Nanobody design against a bacterial four-helix bundle protein

The target was a bacterial four-helix bundle protein, possibly a single domain of it: MSENEKLDNKEFAKILEKRTRTFAVSIIKLSGKLPNTTEGKVIKNQLTKSGTSIGANYREANRARSKADFRSKIKISESEASESQYWLEIILEMKWIKLEEMKIEIEEAGELLAIFTSIGKNLN

Starting nanobody, numbered sequentially along the chain: EVQLVESGGGLVQAGGSLRLSCVASGISSDLDFAAWYRQPPGNERDWVATILIKSTYYADSVKGRFTVSRDNAKNTLYLQMNSLEPEDTATYYCWDILNRIWGQGTLVTVSS

Folding the sequences together gives this model.
Amino acid sequence: MSENEKLDNKEFAKILEKRTRTFAVSIIKLSGKLPNTTEGKVIKNQLTKSGTSIGANYREANRARSKADFRSKIKISESEASESQYWLEIILEMKWIKLEEMKIEIEEAGELLAIFTSIGKNLN
Amino acid sequence: EVQLVESGGGLVQAGGSLRLSCVASGISSDLDFAAWYRQPPGNERDWVATILIKSTYYADSVKGRFTVSRDNAKNTLYLQMNSLEPEDTATYYCWDILNRIWGQGTLVTVSS
Repeated sequence: MSENEKLDNKEFAKILEKRTRTFAVSIIKLSGKLPNTTEGKVIKNQLTKSGTSIGANYREANRARSKADFRSKIKISESEASESQYWLEIILEMKWIKLEEMKIEIEEAGELLAIFTSIGKNLN
Repeated sequence: EVQLVESGGGLVQAGGSLRLSCVASGISSDLDFAAWYRQPPGNERDWVATILIKSTYYADSVKGRFTVSRDNAKNTLYLQMNSLEPEDTATYYCWDILNRIWGQGTLVTVSS
């Protein structure tokens, strides 16, 4: 492989690591708007964990020591994106946050899910 | 198999515009995950722009002057290059990120 091909992989990883980190921060801020009730605290904890784990696992995937390890971490990021979607849907159905206040996070969770699904499919 | 063929390169005066095309062929070539790179004469390949589904990203040196777009019906990725400068002279390559496939390149020469 040429050095240019290696540099191209670094740019994609850099872009996506930053994008998933930006999402994690956005989720933390959004979670702060949830109610201080027992059920609100449970969802806050779950959403914060899943939303921040997407990027954390992707960062670990980029440090994988084998193809199998990389695939495993990518599938975790995919799963965490899907789980984040679910918590956001619950928040919306409970009407704890208005759609216009969480639309960006909803759309991004879906896009991150699509991205990691596509990466995972191309590993087979 | 996936193949990428770039076209649209040529000689253009500084300040001019040019649109490059990258036509993808193959079953999985929807170009949702694609990039443009360029290799100036005697130099290494530099990143220019990336498209990830709906999002676009640009190198600082081309931001505001270059626009990447996609026509899914034609399986074609475009790079619209405006306000060209001599420093933009390079062979431009299309890159399919997930399939890890380069095109053969198209030469752009910007004269002063």

All structures and binding effects described here were computed, and none were measured.

Trial 1 made S55->T in CDR2 and N99->K in CDR3. S55 lay at the fringe of target R19 and E111, and N99 hydrogen-bonded to target N122. The predicted effect was positive, and the variant became the template. T55 stayed peripheral and K99 only grazed N122, so that hydrogen bond appeared dispensable. The contacts did not explain the gain.

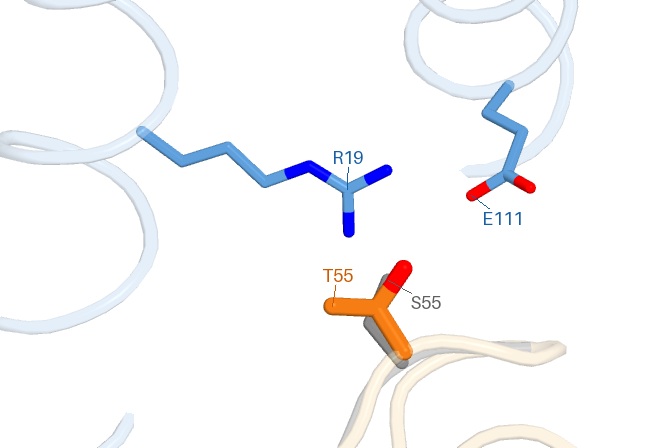
S55->T near target R19 and E111, with the old side chain gray, the new one orange and target residues blue. These views use one predicted model apiece and draw its polar contacts as dashes; a bond that most other predictions lack is treated as absent in the text.

Trial 2 paired L52->F in CDR2 with R100->D in CDR3. L52 rested against target F12, while R100 brushed target N9. The predicted effect was strongly negative, with no reliable binding pose. A phenyl ring may have crowded position 52, or aspartate may have been repelled by the target's nearby acidic residues.

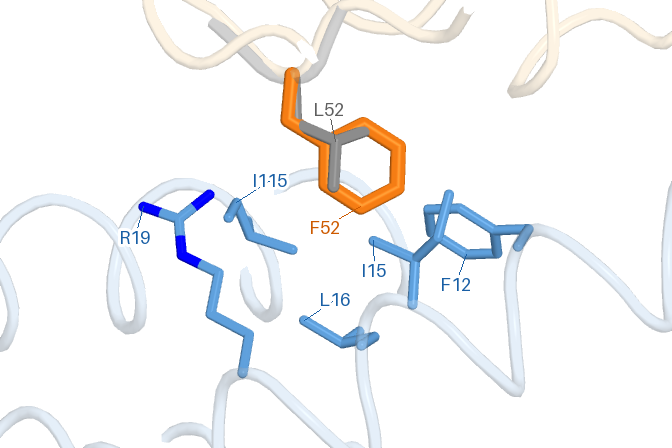
L52->F, overlaid on the template's pose, with target F12, I15, R19 and I115.

Trial 3 changed CDR3 with I97->T and L98->I. I97 contacted target F12, and L98 lay across target S118, I119 and N122. This pair had a negative predicted effect. T97 still met F12, I98 lost S118, and binder I53 gained contact with target E111. A more polar partner for F12, or poorer reach at 98, could have accounted for the decline.

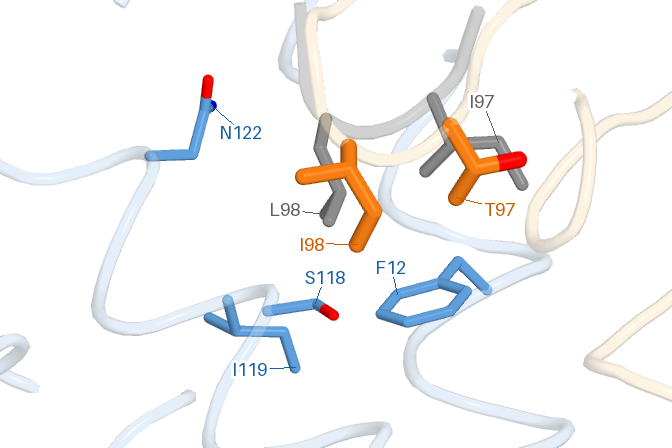
I97->T and L98->I with target F12, S118, I119 and N122.

Trial 4 introduced I53->G and K54->W in CDR2. I53 skimmed target E111, A114 and I115, and K54 formed a salt bridge with E111. The predicted effect was heavily negative, leaving the pose uncertain. Glycine may have loosened the loop, while tryptophan replaced a complementary charge with a bulky ring.

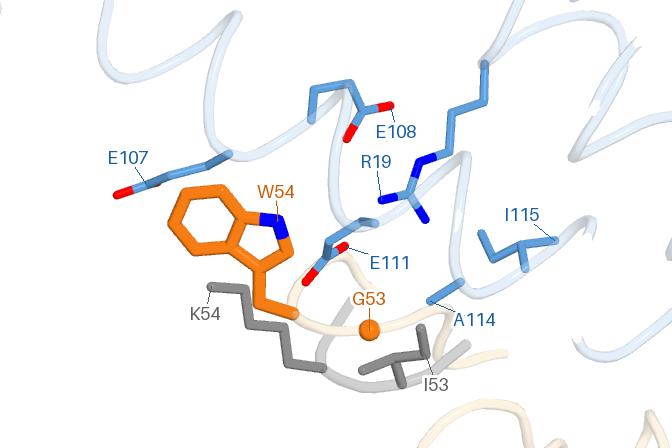
I53->G and K54->W near target E111, A114 and I115.

Trial 5 combined F33->L in CDR1 with I53->L. In the template, F33 pressed against target I115 and S118, and I53 made only glancing contacts. Here the predicted effect was positive, and both mutations were carried forward. L53 settled against target E111 and I115, and binder W102 reached target N4, although L33 barely met the target and K54 lost its salt bridge. Leucine, branching farther from the backbone, may have fitted position 53 better.

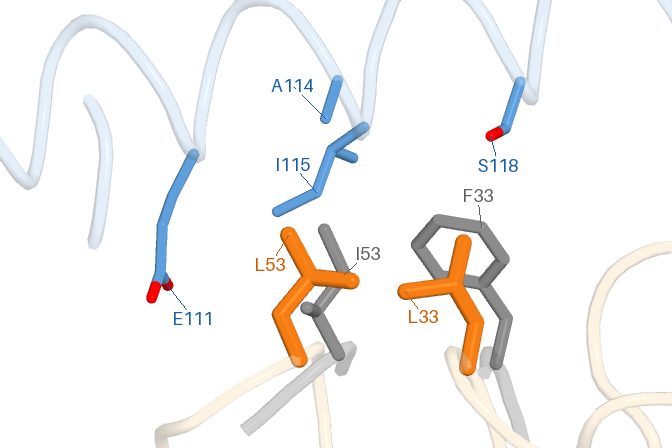
F33->L and I53->L with target E111, A114, I115 and S118.

Trial 6 tested L52->P and L98->Y. L52 touched target F12 and now also made a backbone hydrogen bond to target R19; L98 covered target S118, I119 and N122. The result was a large negative predicted effect and no dependable pose. Proline could have distorted CDR2, and tyrosine may have been too large for position 98.

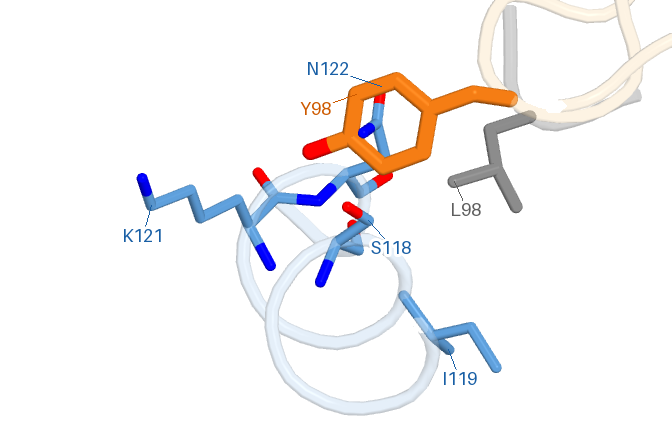
L98->Y, overlaid on the template's pose, with target S118, I119, K121 and N122.

Trial 7 put Y57->R in CDR2 together with L98->I. Y57 lay on target I15 and hydrogen-bonded to target R19, while L98 held its contacts around target I119. The predicted effect was sharply negative, and no credible pose emerged. I98 had retained a pose in trial 3, so suspicion fell on R57, which would have brought a positive charge near R19.

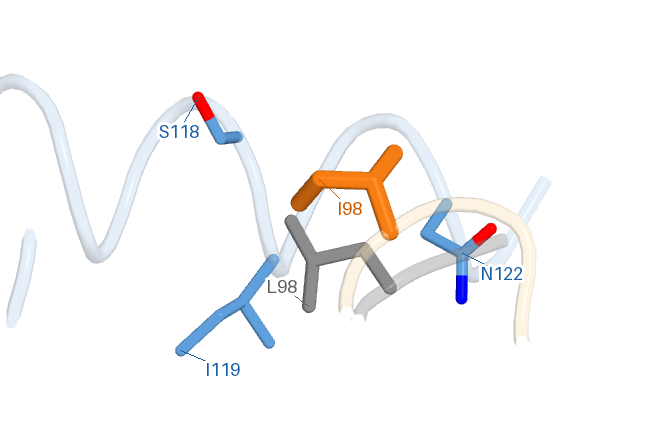
L98->I beside target S118, I119 and N122.

Trial 8 joined Y57->R to R100->N. Y57 engaged target I15 and R19, whereas R100 only bordered target E5 and N9. Again the predicted effect was strongly negative, without a trustworthy pose. The recurrence with a different partner mutation strengthened the inference that tyrosine mattered at 57.

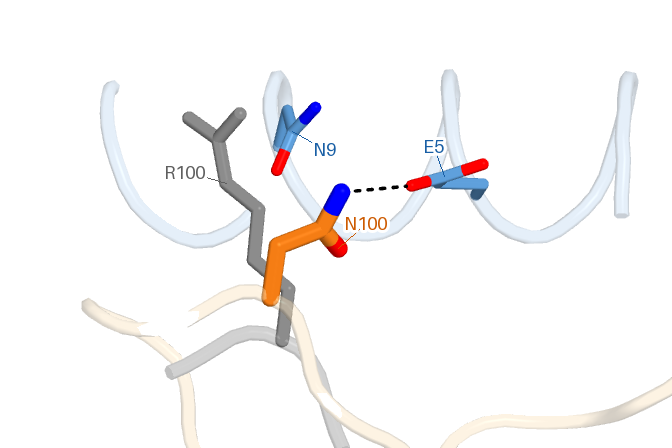
R100->N beside target E5 and N9.

Trial 9 made L52->E and L98->Y, replacing the leucines that met target F12 and I119, respectively. A large negative effect was predicted, and the complex could not be placed reliably. Burying a carboxylate beside F12 would probably have been costly, though Y98, shared with trial 6, could also have been responsible.

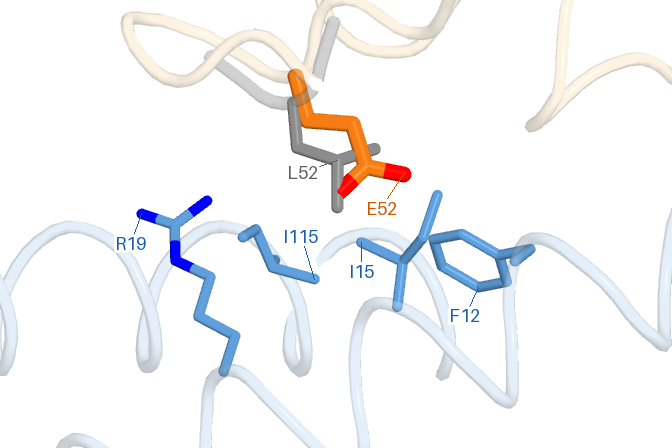
L52->E, overlaid on the template's pose, with target F12, I15, R19 and I115.

Trial 10 applied L53->H and Y57->I. L53 sat against target E111 and I115, and Y57 spanned target I15 and R19. The predicted effect was very negative, with the pose unresolved. Isoleucine kept 57 hydrophobic but offered no ring or hydroxyl, and polar histidine may have suited I115 poorly.

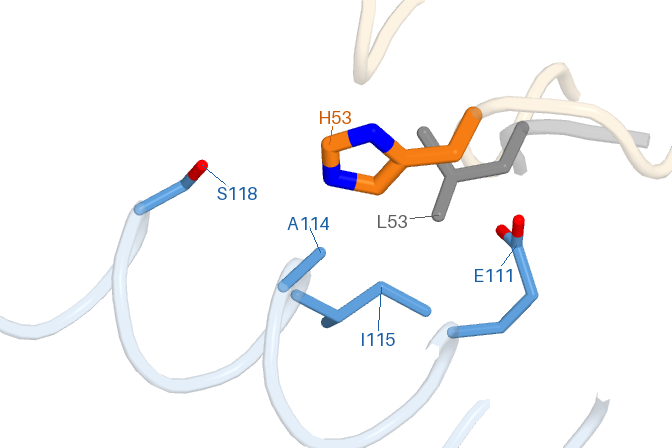
L53->H near target E111, A114, I115 and S118.

Trial 11 used Y57->K and L98->I, altering the binder's contacts with target I15 and R19 and with the patch around target I119. Together they had a strongly negative predicted effect and gave no convincing pose. Like arginine, lysine would have lacked a ring to cover I15 and might have repelled R19.

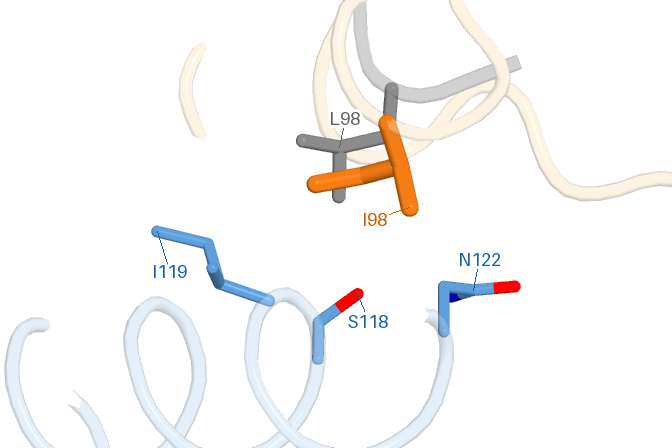
L98->I with target S118, I119 and N122.

Trial 12 brought in L53->F and I97->A. L53 contacted target E111 and I115, and I97 leaned on target F12. The predicted effect was negative by a wide margin, although a pose remained. F53 met target A114 and I115, while A97 still touched F12, now joined by binder W95. Alanine probably covered F12 less fully, and the ring at 53 may have fitted awkwardly.

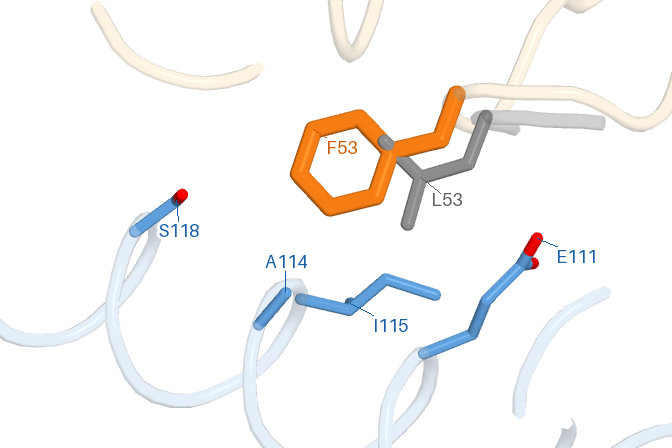
L53->F with target E111, A114, I115 and S118.

Trial 13 coupled L53->H with W95->R in CDR3. L53 touched target E111 and I115, and W95 rested on target D8. The predicted effect proved strongly negative, and no pose was well supported. Arginine might have paired with D8 but removed a broad aromatic surface; H53, also present in trial 10, was an equally plausible cause.

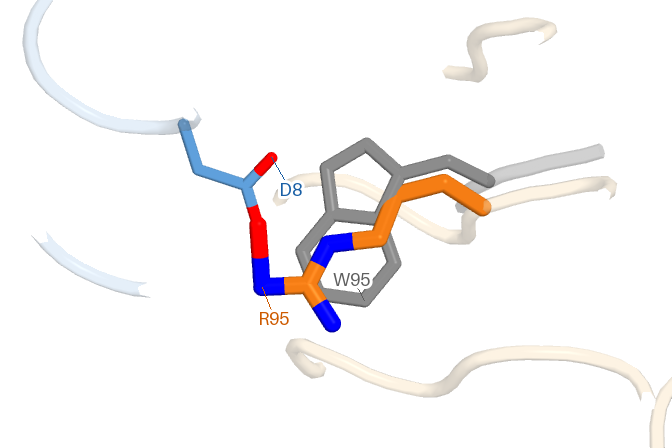
W95->R beside target D8.

Trial 14 made the reversion L33->F along with L52->V. L33 scarcely reached target I115 and S118, while L52 contacted target F12 and, through its backbone, R19. The predicted effect was positive, making this variant the template. F33 and V52 both met F12 and I115, and F33 also reached S118. Binder R100 gained target E5, while L53 lost target E111 and the backbone bond to R19 disappeared. The smaller valine may have let the ring nestle into the hydrophobic patch.

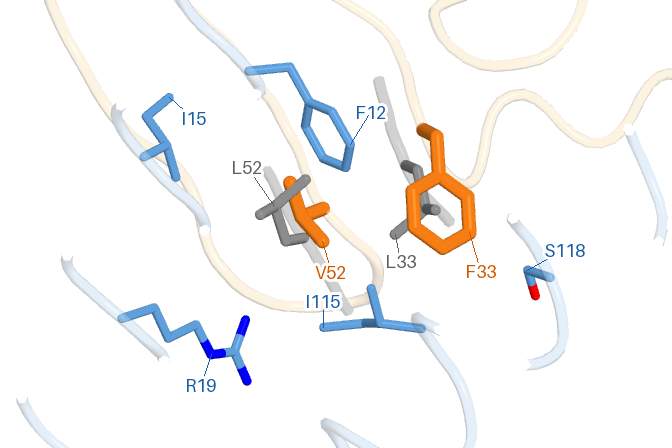
L33->F and L52->V with target F12, I15, R19, I115 and S118.

Trial 15 tried F33->S and K54->I. F33 spanned target F12, I115 and S118, and K54 lay against target E111. The predicted effect was steeply negative, with no reliable pose. Serine probably left the hydrophobic patch uncovered, and isoleucine removed a positive charge near E111.

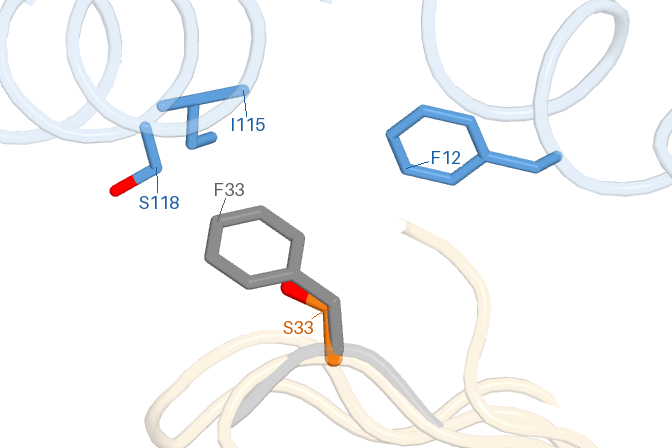
F33->S, overlaid on the template's pose, with target F12, I115 and S118.

Trial 16 introduced W95->E and K99->V. W95 lay on target D8 and N9 and hydrogen-bonded to N9, while K99 grazed target N122. For this pair the predicted effect was negative. V99 remained peripheral, but E95 lost the tryptophan's contacts and sat close to D8, suggesting repulsion between like charges.

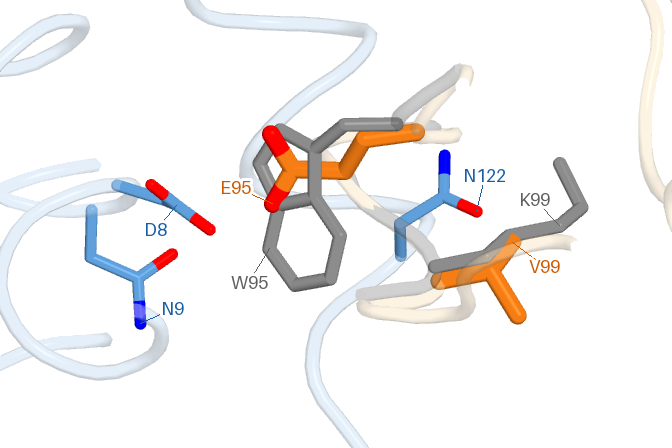
W95->E and K99->V with target D8, N9 and N122.

The best design came from trial 14 and carried L52->V, I53->L, S55->T and N99->K. Its modelled interface was confident, and the predicted effect relative to the start was strongly positive.

Final nanobody: EVQLVESGGGLVQAGGSLRLSCVASGISSDLDFAAWYRQPPGNERDWVATIVLKTTYYADSVKGRFTVSRDNAKNTLYLQMNSLEPEDTATYYCWDILKRIWGQGTLVTVSS

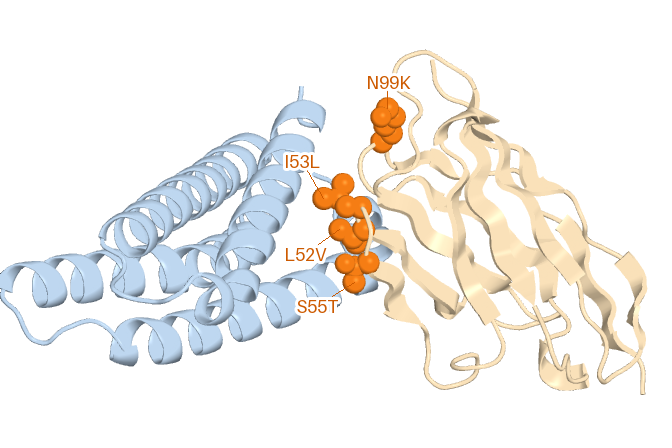
The whole final complex, with the target pale blue, the binder pale orange and side chains that differ from the start as orange spheres.

Overall, the predictions favored hydrophobic coverage of target F12 and I115, supplied by an aromatic F33 and aliphatic V52, L53 and I97. They favored tyrosine at binder position 57 against target I15 and R19, leucine at 98 against target S118, I119 and N122, and tryptophan at 95 against target D8 and N9. Binder K54 and R100 lay beside the acidic target residues E111 and E5, while 55 and 99 were peripheral.

The predictions argued against replacing Y57, placing acidic residues at 95 or 100, using bulky, charged or proline residues at 52, putting rings at 53 or 98, and shrinking 33 or 97 to small side chains. Because every trial changed two residues, these preferences remained inferences about individual positions.